Swapping side chains on a nanobody against a probable molybdenum cofactor guanylyltransferase

Target, a probable molybdenum cofactor guanylyltransferase from an Anaerolineae bacterium (possibly one domain of it): MPDVSCAVLAGGASSRFGRDKALVQLGGQTLIQRVVERLGKVSDDVLIVGNRLERFAGMEVRLVEDMVQGAGALGGVYTAVQACRHRRVLCVACDMPFLDLNLIRYMFLISPGYDVVMPYVRGEAEPLHAIYSKTCAAAIKAALDAGERRIISFLGQVRVRDVREDEIRILDPNLRSFFNLNVPGDLARMEAILEEQKAEA

Starting nanobody, numbered sequentially along the chain like the target: QVKLEESGGGLVQAGRSLRLSCAASEHLSSMSFIGWFRQAPGKERESVAVILTRGGIASYADSVKGRFTISRDNAKKTLYLQMNSLKPEDTAVYYCAAFPKSNTFRESWGQGTQVTVSS

Modelled complex:
């Protein structure tokens, strides 16, 4: 899709397993390689936003340092909004290797007229699979200046298009877009999904 | 690649109605979603109404809710947009677009049909 940006958020501390989730291997590639490669199918402006960017020096993708230190996920979104080439940027976590491209296309296509396109899954917002417009920049900056670190903190100041779970499940019935790496067993489940996708090809 | 052809546009007085049609070269059930989009001069293209084909859920832009209705005739491979209570702000080129179920195929767009609403 022309005129859309995608950012992979790779800031923050290591997981409770003491290893870097972005660099965990799945089927011979790191999770972040898989995420970037998948986003490249829908966008001509893919960037990694975070810290310790030397980890990614070999990747053919824009690398952007967090502009606000210690600012959590909200700081990463702010950096993505400021650094992206186009009006709108999809921000995703670095450990979501099974992004559904039709869900992403749908979210971008319904985004004009809104500042944020926010999925809700099982009653919870998914701010690390959401679209943010450059028109959010002032509201995000104000929230950061007030000491807020959570993405949801500024949503009351902007126009939000909620993407309901019933909309999402039509496009991604198994919610694979939101499957991320939290516990040791998750990698085995990711490997099973990857094998299933190869057999379907 | 599916081919899409819009028809039914034209010049119409505010308060009146138009019905747009989009003829597809393939069954609409082969799409993940299909819909109507519009672009006014100097504005970005925006979604007007979209059907998520498997669930039959329709999504509308806030500016057209209650006035526009998206529908389909699967046998005729045709998507419709009924546009009632038209306003000058609805003036735009209207496009049909189809998004296949397979993530490996790109979306298809029609050529567009002009709708002009005079005050």

The structures and all effects on binding are a prediction model's presumably reasonable guesses, and none has been measured.

The first variant is V50K, in the binder's CDR2, where the valine rests against target Y106. It is predicted to bind far worse than the starting design. The model cannot place the nanobody with confidence, so there are no new contacts to read. A long, charged lysine is probably hard to accommodate where a compact nonpolar group met the tyrosine.

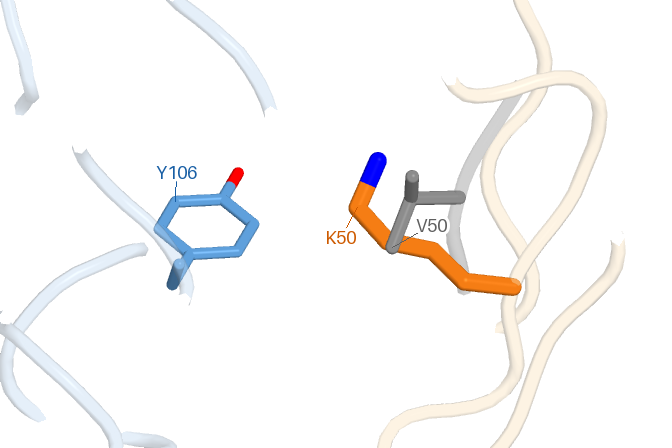
V50K beside target Y106, with the old side chain in gray, the new one in orange and target residues in blue. Dashes in these pictures mark polar contacts in a single prediction; some don't hold up in repeat predictions, and the text doesn't count them.

Next come three CDR2 swaps, L52Y, R54T and G55Y. Binder L52 lies against target Y106, E167, I170 and L171, R54 hydrogen-bonds to the backbone of target I170, and G55 grazes that isoleucine. Predicted affinity is much lower. Y52 keeps the hydrophobic neighbors but loses E167, T54 has no steady partner, and Y55 leans on I170. Two added rings may crowd this patch, though the blame cannot be divided among the swaps.

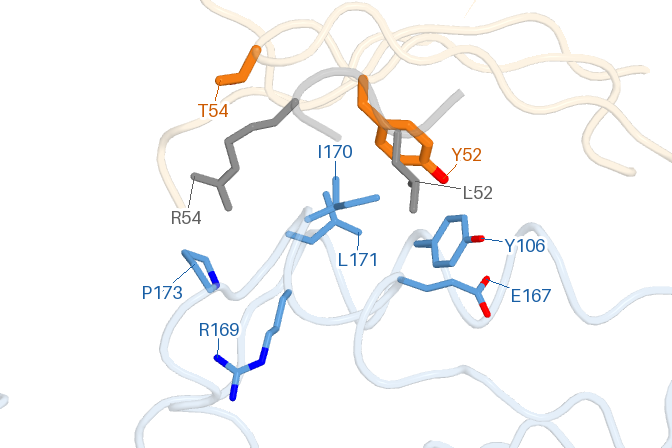
L52Y and R54T with target Y106, E167, R169, I170, L171 and P173.

R54F and G55K change the same two neighbors of target I170, while S102T changes a CDR3 serine with no steady contact. The combination is predicted to destabilize the complex severely. F54 and K55 both lie against I170, and T102 brushes target N102. The backbone hydrogen bond is gone, and replacing glycine may strain the loop, but neither explanation is tested alone.

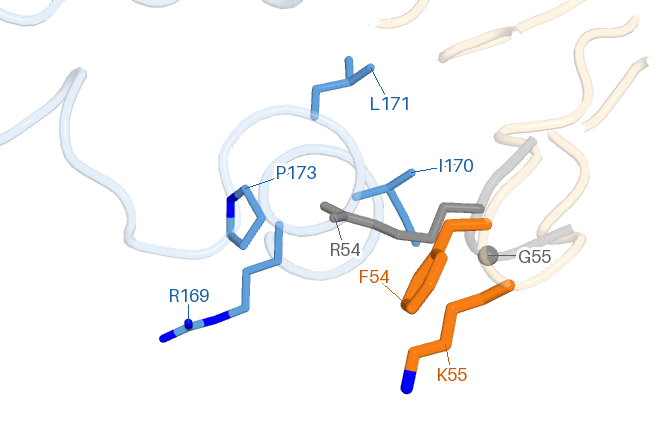
R54F and G55K with target R169, I170, L171 and P173.

F33S is paired with S59W. In CDR1, binder F33 spreads across target N102, R105, Y106 and L109, while S59 in CDR2 only skims target Y106 and R161. Predicted binding is far weaker. S33 hardly reaches Y106 and L109, and W59 settles against target Y114 and R161, as binder D62 loses its hydrogen bond to Y114. Removing so much side chain from the face of the target helix plausibly leaves a gap, although the tryptophan could also be costly.

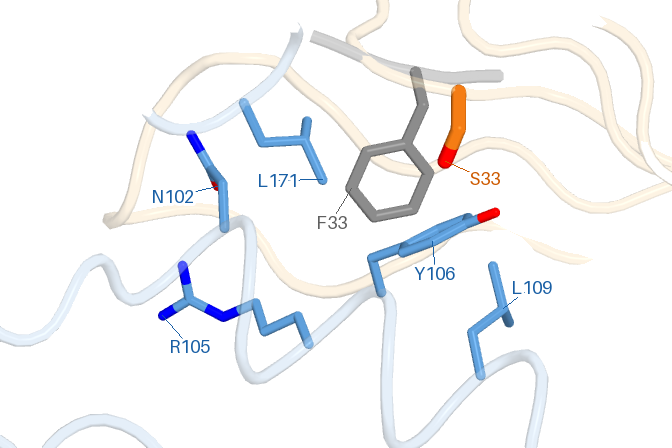
F33S with target N102, R105, Y106, L109 and L171.

Another variant combines F33Y, at the same helix-facing ring, with R54M, at the arginine bonded to target I170. Predicted affinity is about unchanged, and the starting design remains the running best. Y33 contacts target N102, Y106, L109 and L171 and hydrogen-bonds to the backbone of N102 and Y106, while M54 only grazes I170. Either both swaps are tolerated, or a gain at one offsets a loss at the other.

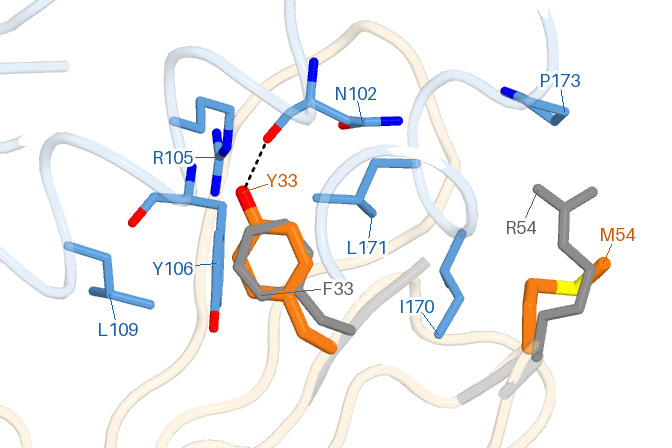
F33Y and R54M with target N102, R105, Y106, L109, I170, L171 and P173.

V50I, L52D and K101F alter the valine on target Y106, the leucine between target Y106 and I170, and a CDR3 lysine whose backbone bonds to target N102. This variant is predicted to bind worse. The nanobody shifts: I50 touches Y106 and I170, D52 scarcely meets I170, and F101 has no steady contact. A carboxylate seems a poor match for a mostly hydrophobic patch bordered by the acidic target E167, though the other swaps may contribute.

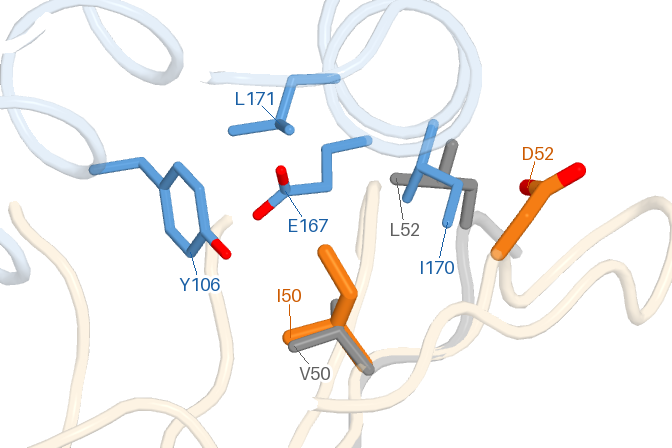
L52D and V50I with target Y106, E167, I170 and L171, the old binder laid onto the new pose.

L52I, made alone, moves the branch point of the side chain that touches target Y106, E167, I170 and L171. The swap is predicted to diminish binding. I52 holds on to I170 and L171 but no longer reaches Y106 or E167. Since the two residues match in size and are both nonpolar, leucine's shape is probably what lets it span the two target helices.

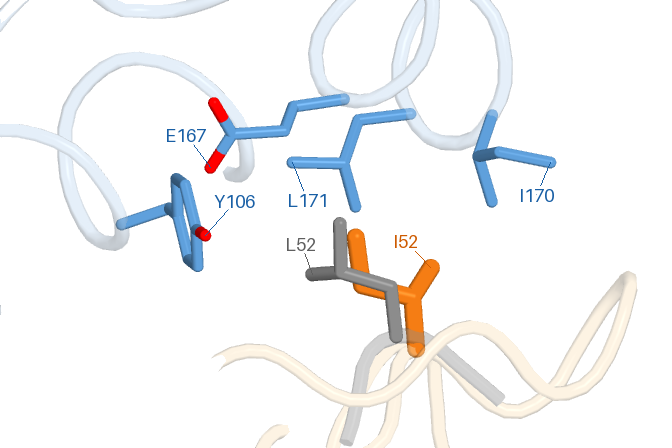
L52I with target Y106, E167, I170 and L171.

S32N lengthens a CDR1 residue that sits against target N102. The variant is predicted to bind about as well as the running best and is not carried forward. N32 forms a hydrogen bond to N102, while the backbone of binder K101 loses its own. One bond seems simply to have replaced another.

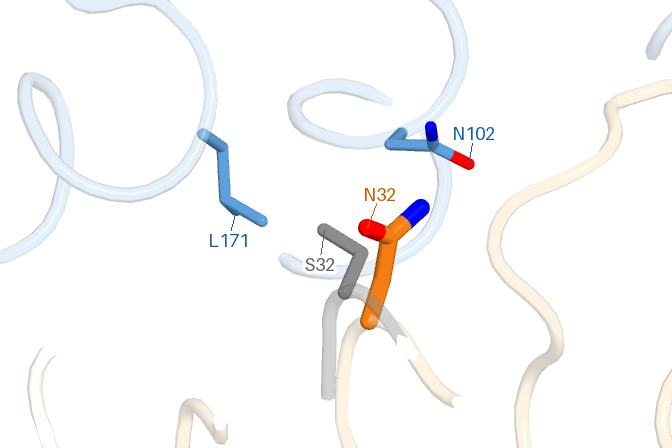
S32N with target N102 and L171.

V50T puts a hydroxyl in place of one methyl on the valine beside target Y106. Predicted binding is much weaker. T50 makes only glancing contact with the tyrosine, and a new hydrogen bond from binder S32 to target N102 does not compensate. Threonine is nearly valine's shape, so together with the lysine result this suggests that the position tolerates polarity poorly.

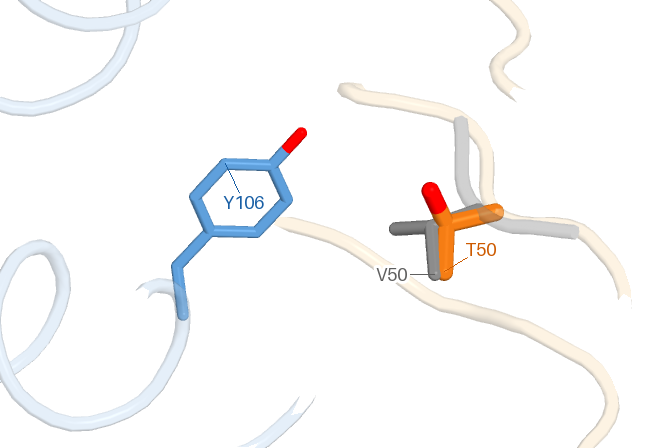
V50T with target Y106.

F33R, I57G and S102M go in together. Binder F33 covers the target helix from N102 to L109, I57 in CDR2 rests on target D166 and I170, and S102 has no steady partner. Predicted affinity drops sharply. No reliable arrangement of the complex emerges, so contacts cannot explain the result. An arginine near target R105 and the loss of the isoleucine side chain are both plausible liabilities.

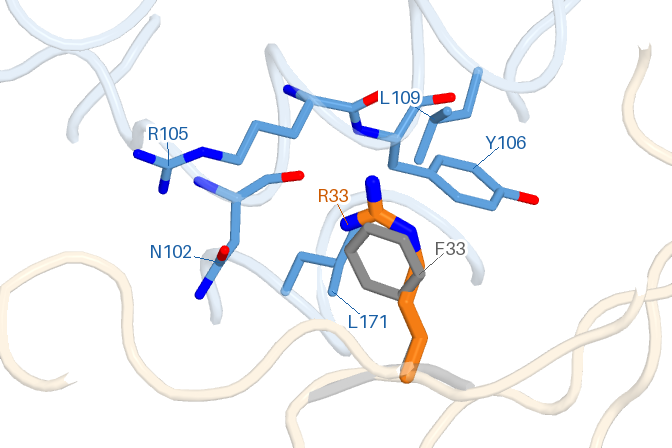
F33R with target N102, R105, Y106, L109 and L171, the variant laid onto the earlier design's pose.

F33A, L52I and R54I change the ring on the target's Y106 helix, the leucine spanning both helices and the arginine bonded to target I170. Together they are predicted to diminish binding greatly. A33 just brushes target L109, I52 touches target Y106, I170 and L171, and I54 has no steady contact. The loss exceeds that of L52I alone, implicating the other swaps and fitting the idea that binder position 33 needs bulk.

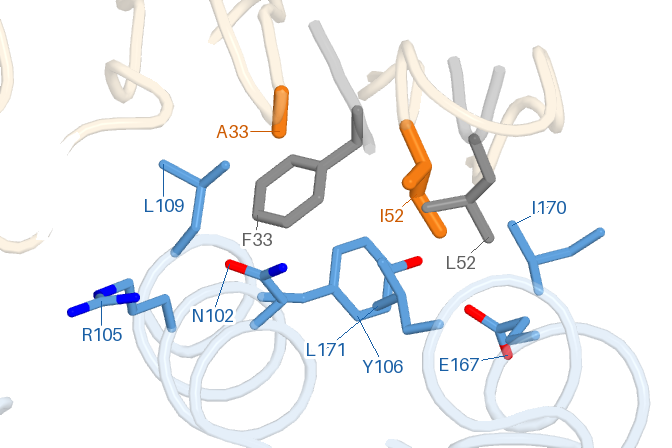
L52I and F33A with target N102, R105, Y106, L109, E167, I170 and L171.

S59I replaces the CDR2 serine that skims target Y106 and R161. It is predicted to stabilize the complex and becomes the running best. I59 lightly touches target Y106, R161, R164 and E167. Elsewhere, binder F99 comes against target R105 and binder E107 forms a salt bridge with it, while binder V50, L52 and I57 lose contact with target Y106, L171 and D166, respectively. The isoleucine's own contacts explain little, so the benefit may come from a small resettling of the interface.

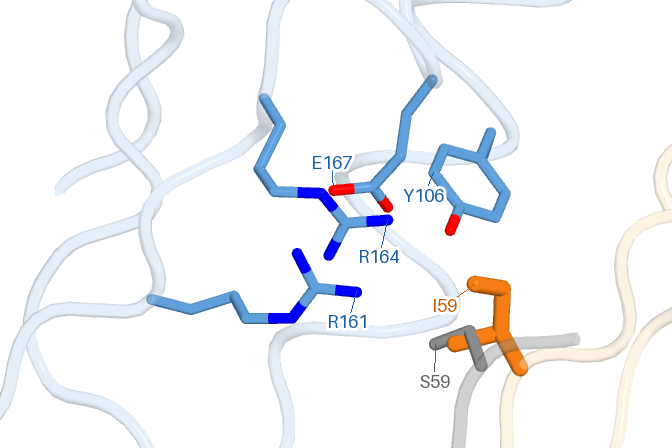
S59I with target Y106, R161, R164 and E167.

On this background come I57L and F99L. Binder I57 now touches just target I170, and F99 in CDR3 lies on target R105 and L109. Predicted binding is stronger, and both swaps join the running best. L57 extends along target D166, E167 and I170, L99 meets target N102 and R105, and binder F105 gains target L101 and N102, while binder F33 draws away from N102 and R105. Leucine may follow the I170 helix more closely, but the gain belongs to the pair.

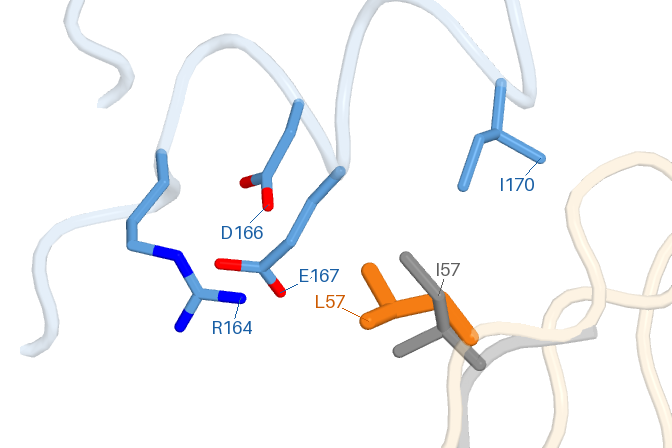
I57L with target R164, D166, E167 and I170.

L52Y returns, this time with F105Y in CDR3. Binder L52 currently touches target Y106, E167 and I170, and binder F105 rests on target L101 and N102. The pair is predicted to bind much worse than the running best. Y52 hydrogen-bonds to Y106 and contacts I170 and L171 but loses E167, while Y105 adds target V42. The added contacts do not account for the drop. Both variants carrying Y52 fare badly, hinting that the ring is too large, though it is never tested alone.

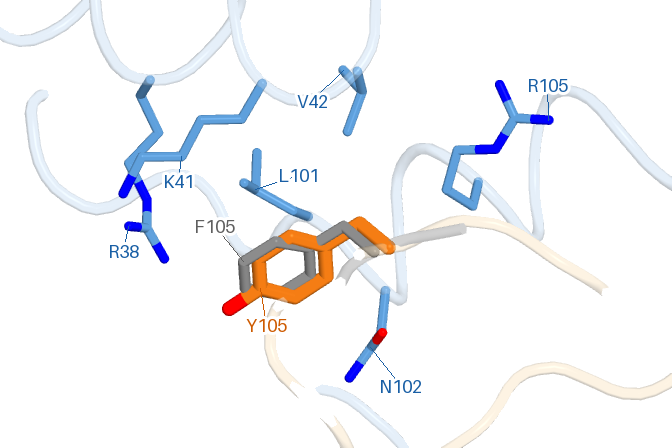
F105Y with target R38, K41, V42, L101, N102 and R105.

L57F enlarges the binder leucine lying along target D166, E167 and I170. Predicted affinity is lower. F57 retains D166 and I170 but loses E167. A flat, rigid ring probably fits this stretch of helix less snugly than a branched aliphatic chain.

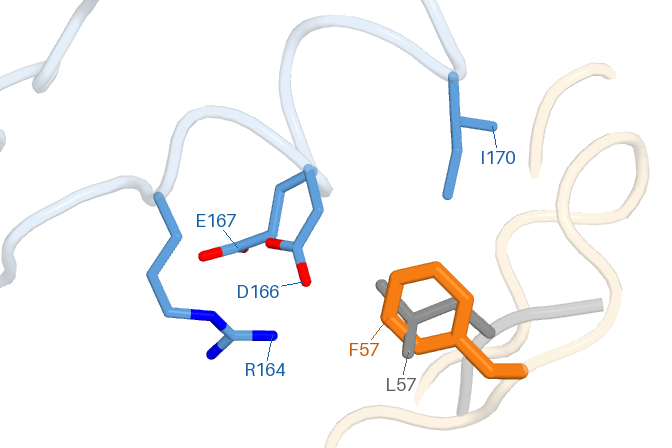
L57F with target R164, D166, E167 and I170.

The next variant carries F33M, T53V and N103R. Binder F33 by now touches target Y106 and L109, while T53 in CDR2 and N103 in CDR3 have no steady contacts. The set is predicted to boost binding, and all three swaps enter the running best. M33 stays on Y106, and V53 remains without a partner. R103 forms a salt bridge with target D100, lies along target L101 and N102, and hydrogen-bonds to the backbone of target L171, while its own backbone bonds to target R105. Binder R54 also bonds to the backbone of target R169 and I170. The long, charged reach of R103 is the most visible explanation, but no variant isolates it.

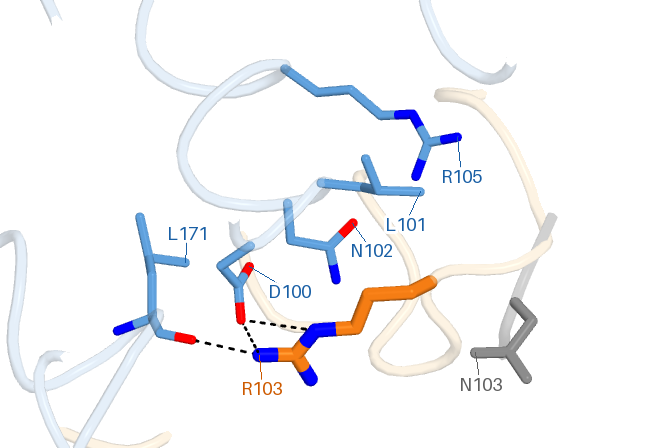
N103R with target D100, L101, N102, R105 and L171.

S102G removes the side chain of a CDR3 serine that only grazes target N102. The swap is predicted to destabilize the complex. G102 still grazes N102, but binder P100 and K101 lose their backbone hydrogen bonds to it, and binder R103 loses its salt bridge to target D100. Glycine probably loosens the loop that positions these neighbors.

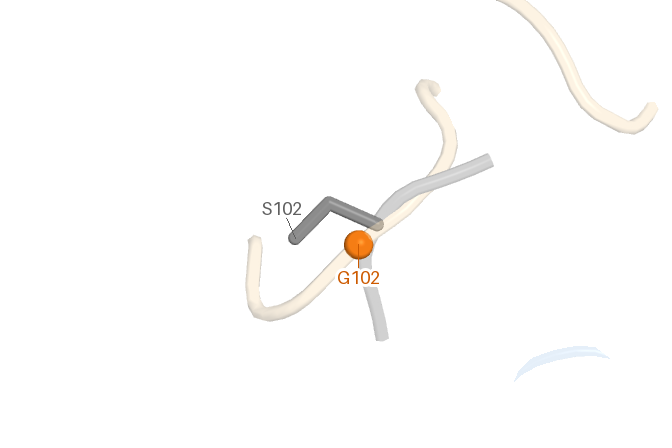
S102G, with no target residue close enough to be drawn.

The best design overall carries F33M, T53V, I57L, S59I, F99L and N103R. It is predicted to bind far better than the starting nanobody, with a confidently modelled interface.

Final sequence: QVKLEESGGGLVQAGRSLRLSCAASEHLSSMSMIGWFRQAPGKERESVAVILVRGGLAIYADSVKGRFTISRDNAKKTLYLQMNSLKPEDTAVYYCAALPKSRTFRESWGQGTQVTVSS

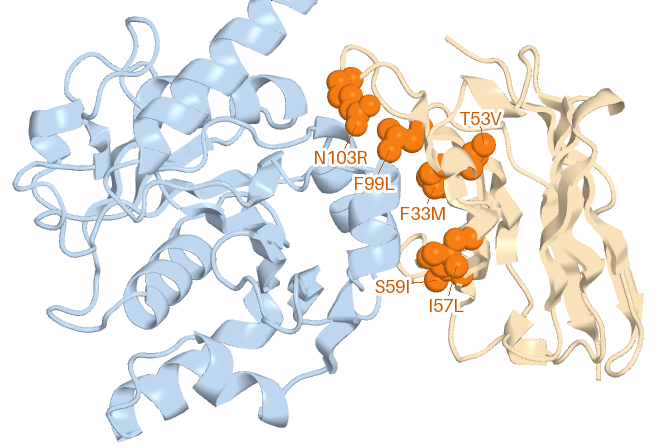
The whole final complex, with the target in pale blue, the binder in pale orange and the side chains that differ from the start as orange spheres.

The predictions favor a binder that covers two target helices, one bearing Y106 and L109 and the other E167, I170 and L171, with mostly nonpolar side chains of moderate size. In CDR2, that means leucine at 52 to span the helices, leucine at 57, isoleucine at 59 and valine at 50, even though that valine makes no steady contact in the final model. Binder position 33 appears to need a sizable uncharged residue on target Y106, with phenylalanine, tyrosine and methionine all accommodated. Binder L99 lies on the same helix, and framework F37, S47 and W109 cover target L109 and I110.

Around this core, the predictions favor polar anchors: binder R103 reaching target D100, the CDR3 backbone bonding to target N102 and R105, and framework E44 pairing with target R87 and R88. Binder R54 bonds to the backbone around target I170, although it may be replaceable.

The clearest things to avoid, each predicted to weaken binding as a single swap, are lysine or threonine at binder position 50, isoleucine at 52, phenylalanine at 57 and glycine at 102. Tyrosine or aspartate at 52, and a tiny or charged residue at 33, look unfavorable too, though they appear only in combinations. An extra hydrogen bond or a larger side chain does not by itself raise predicted affinity for this target.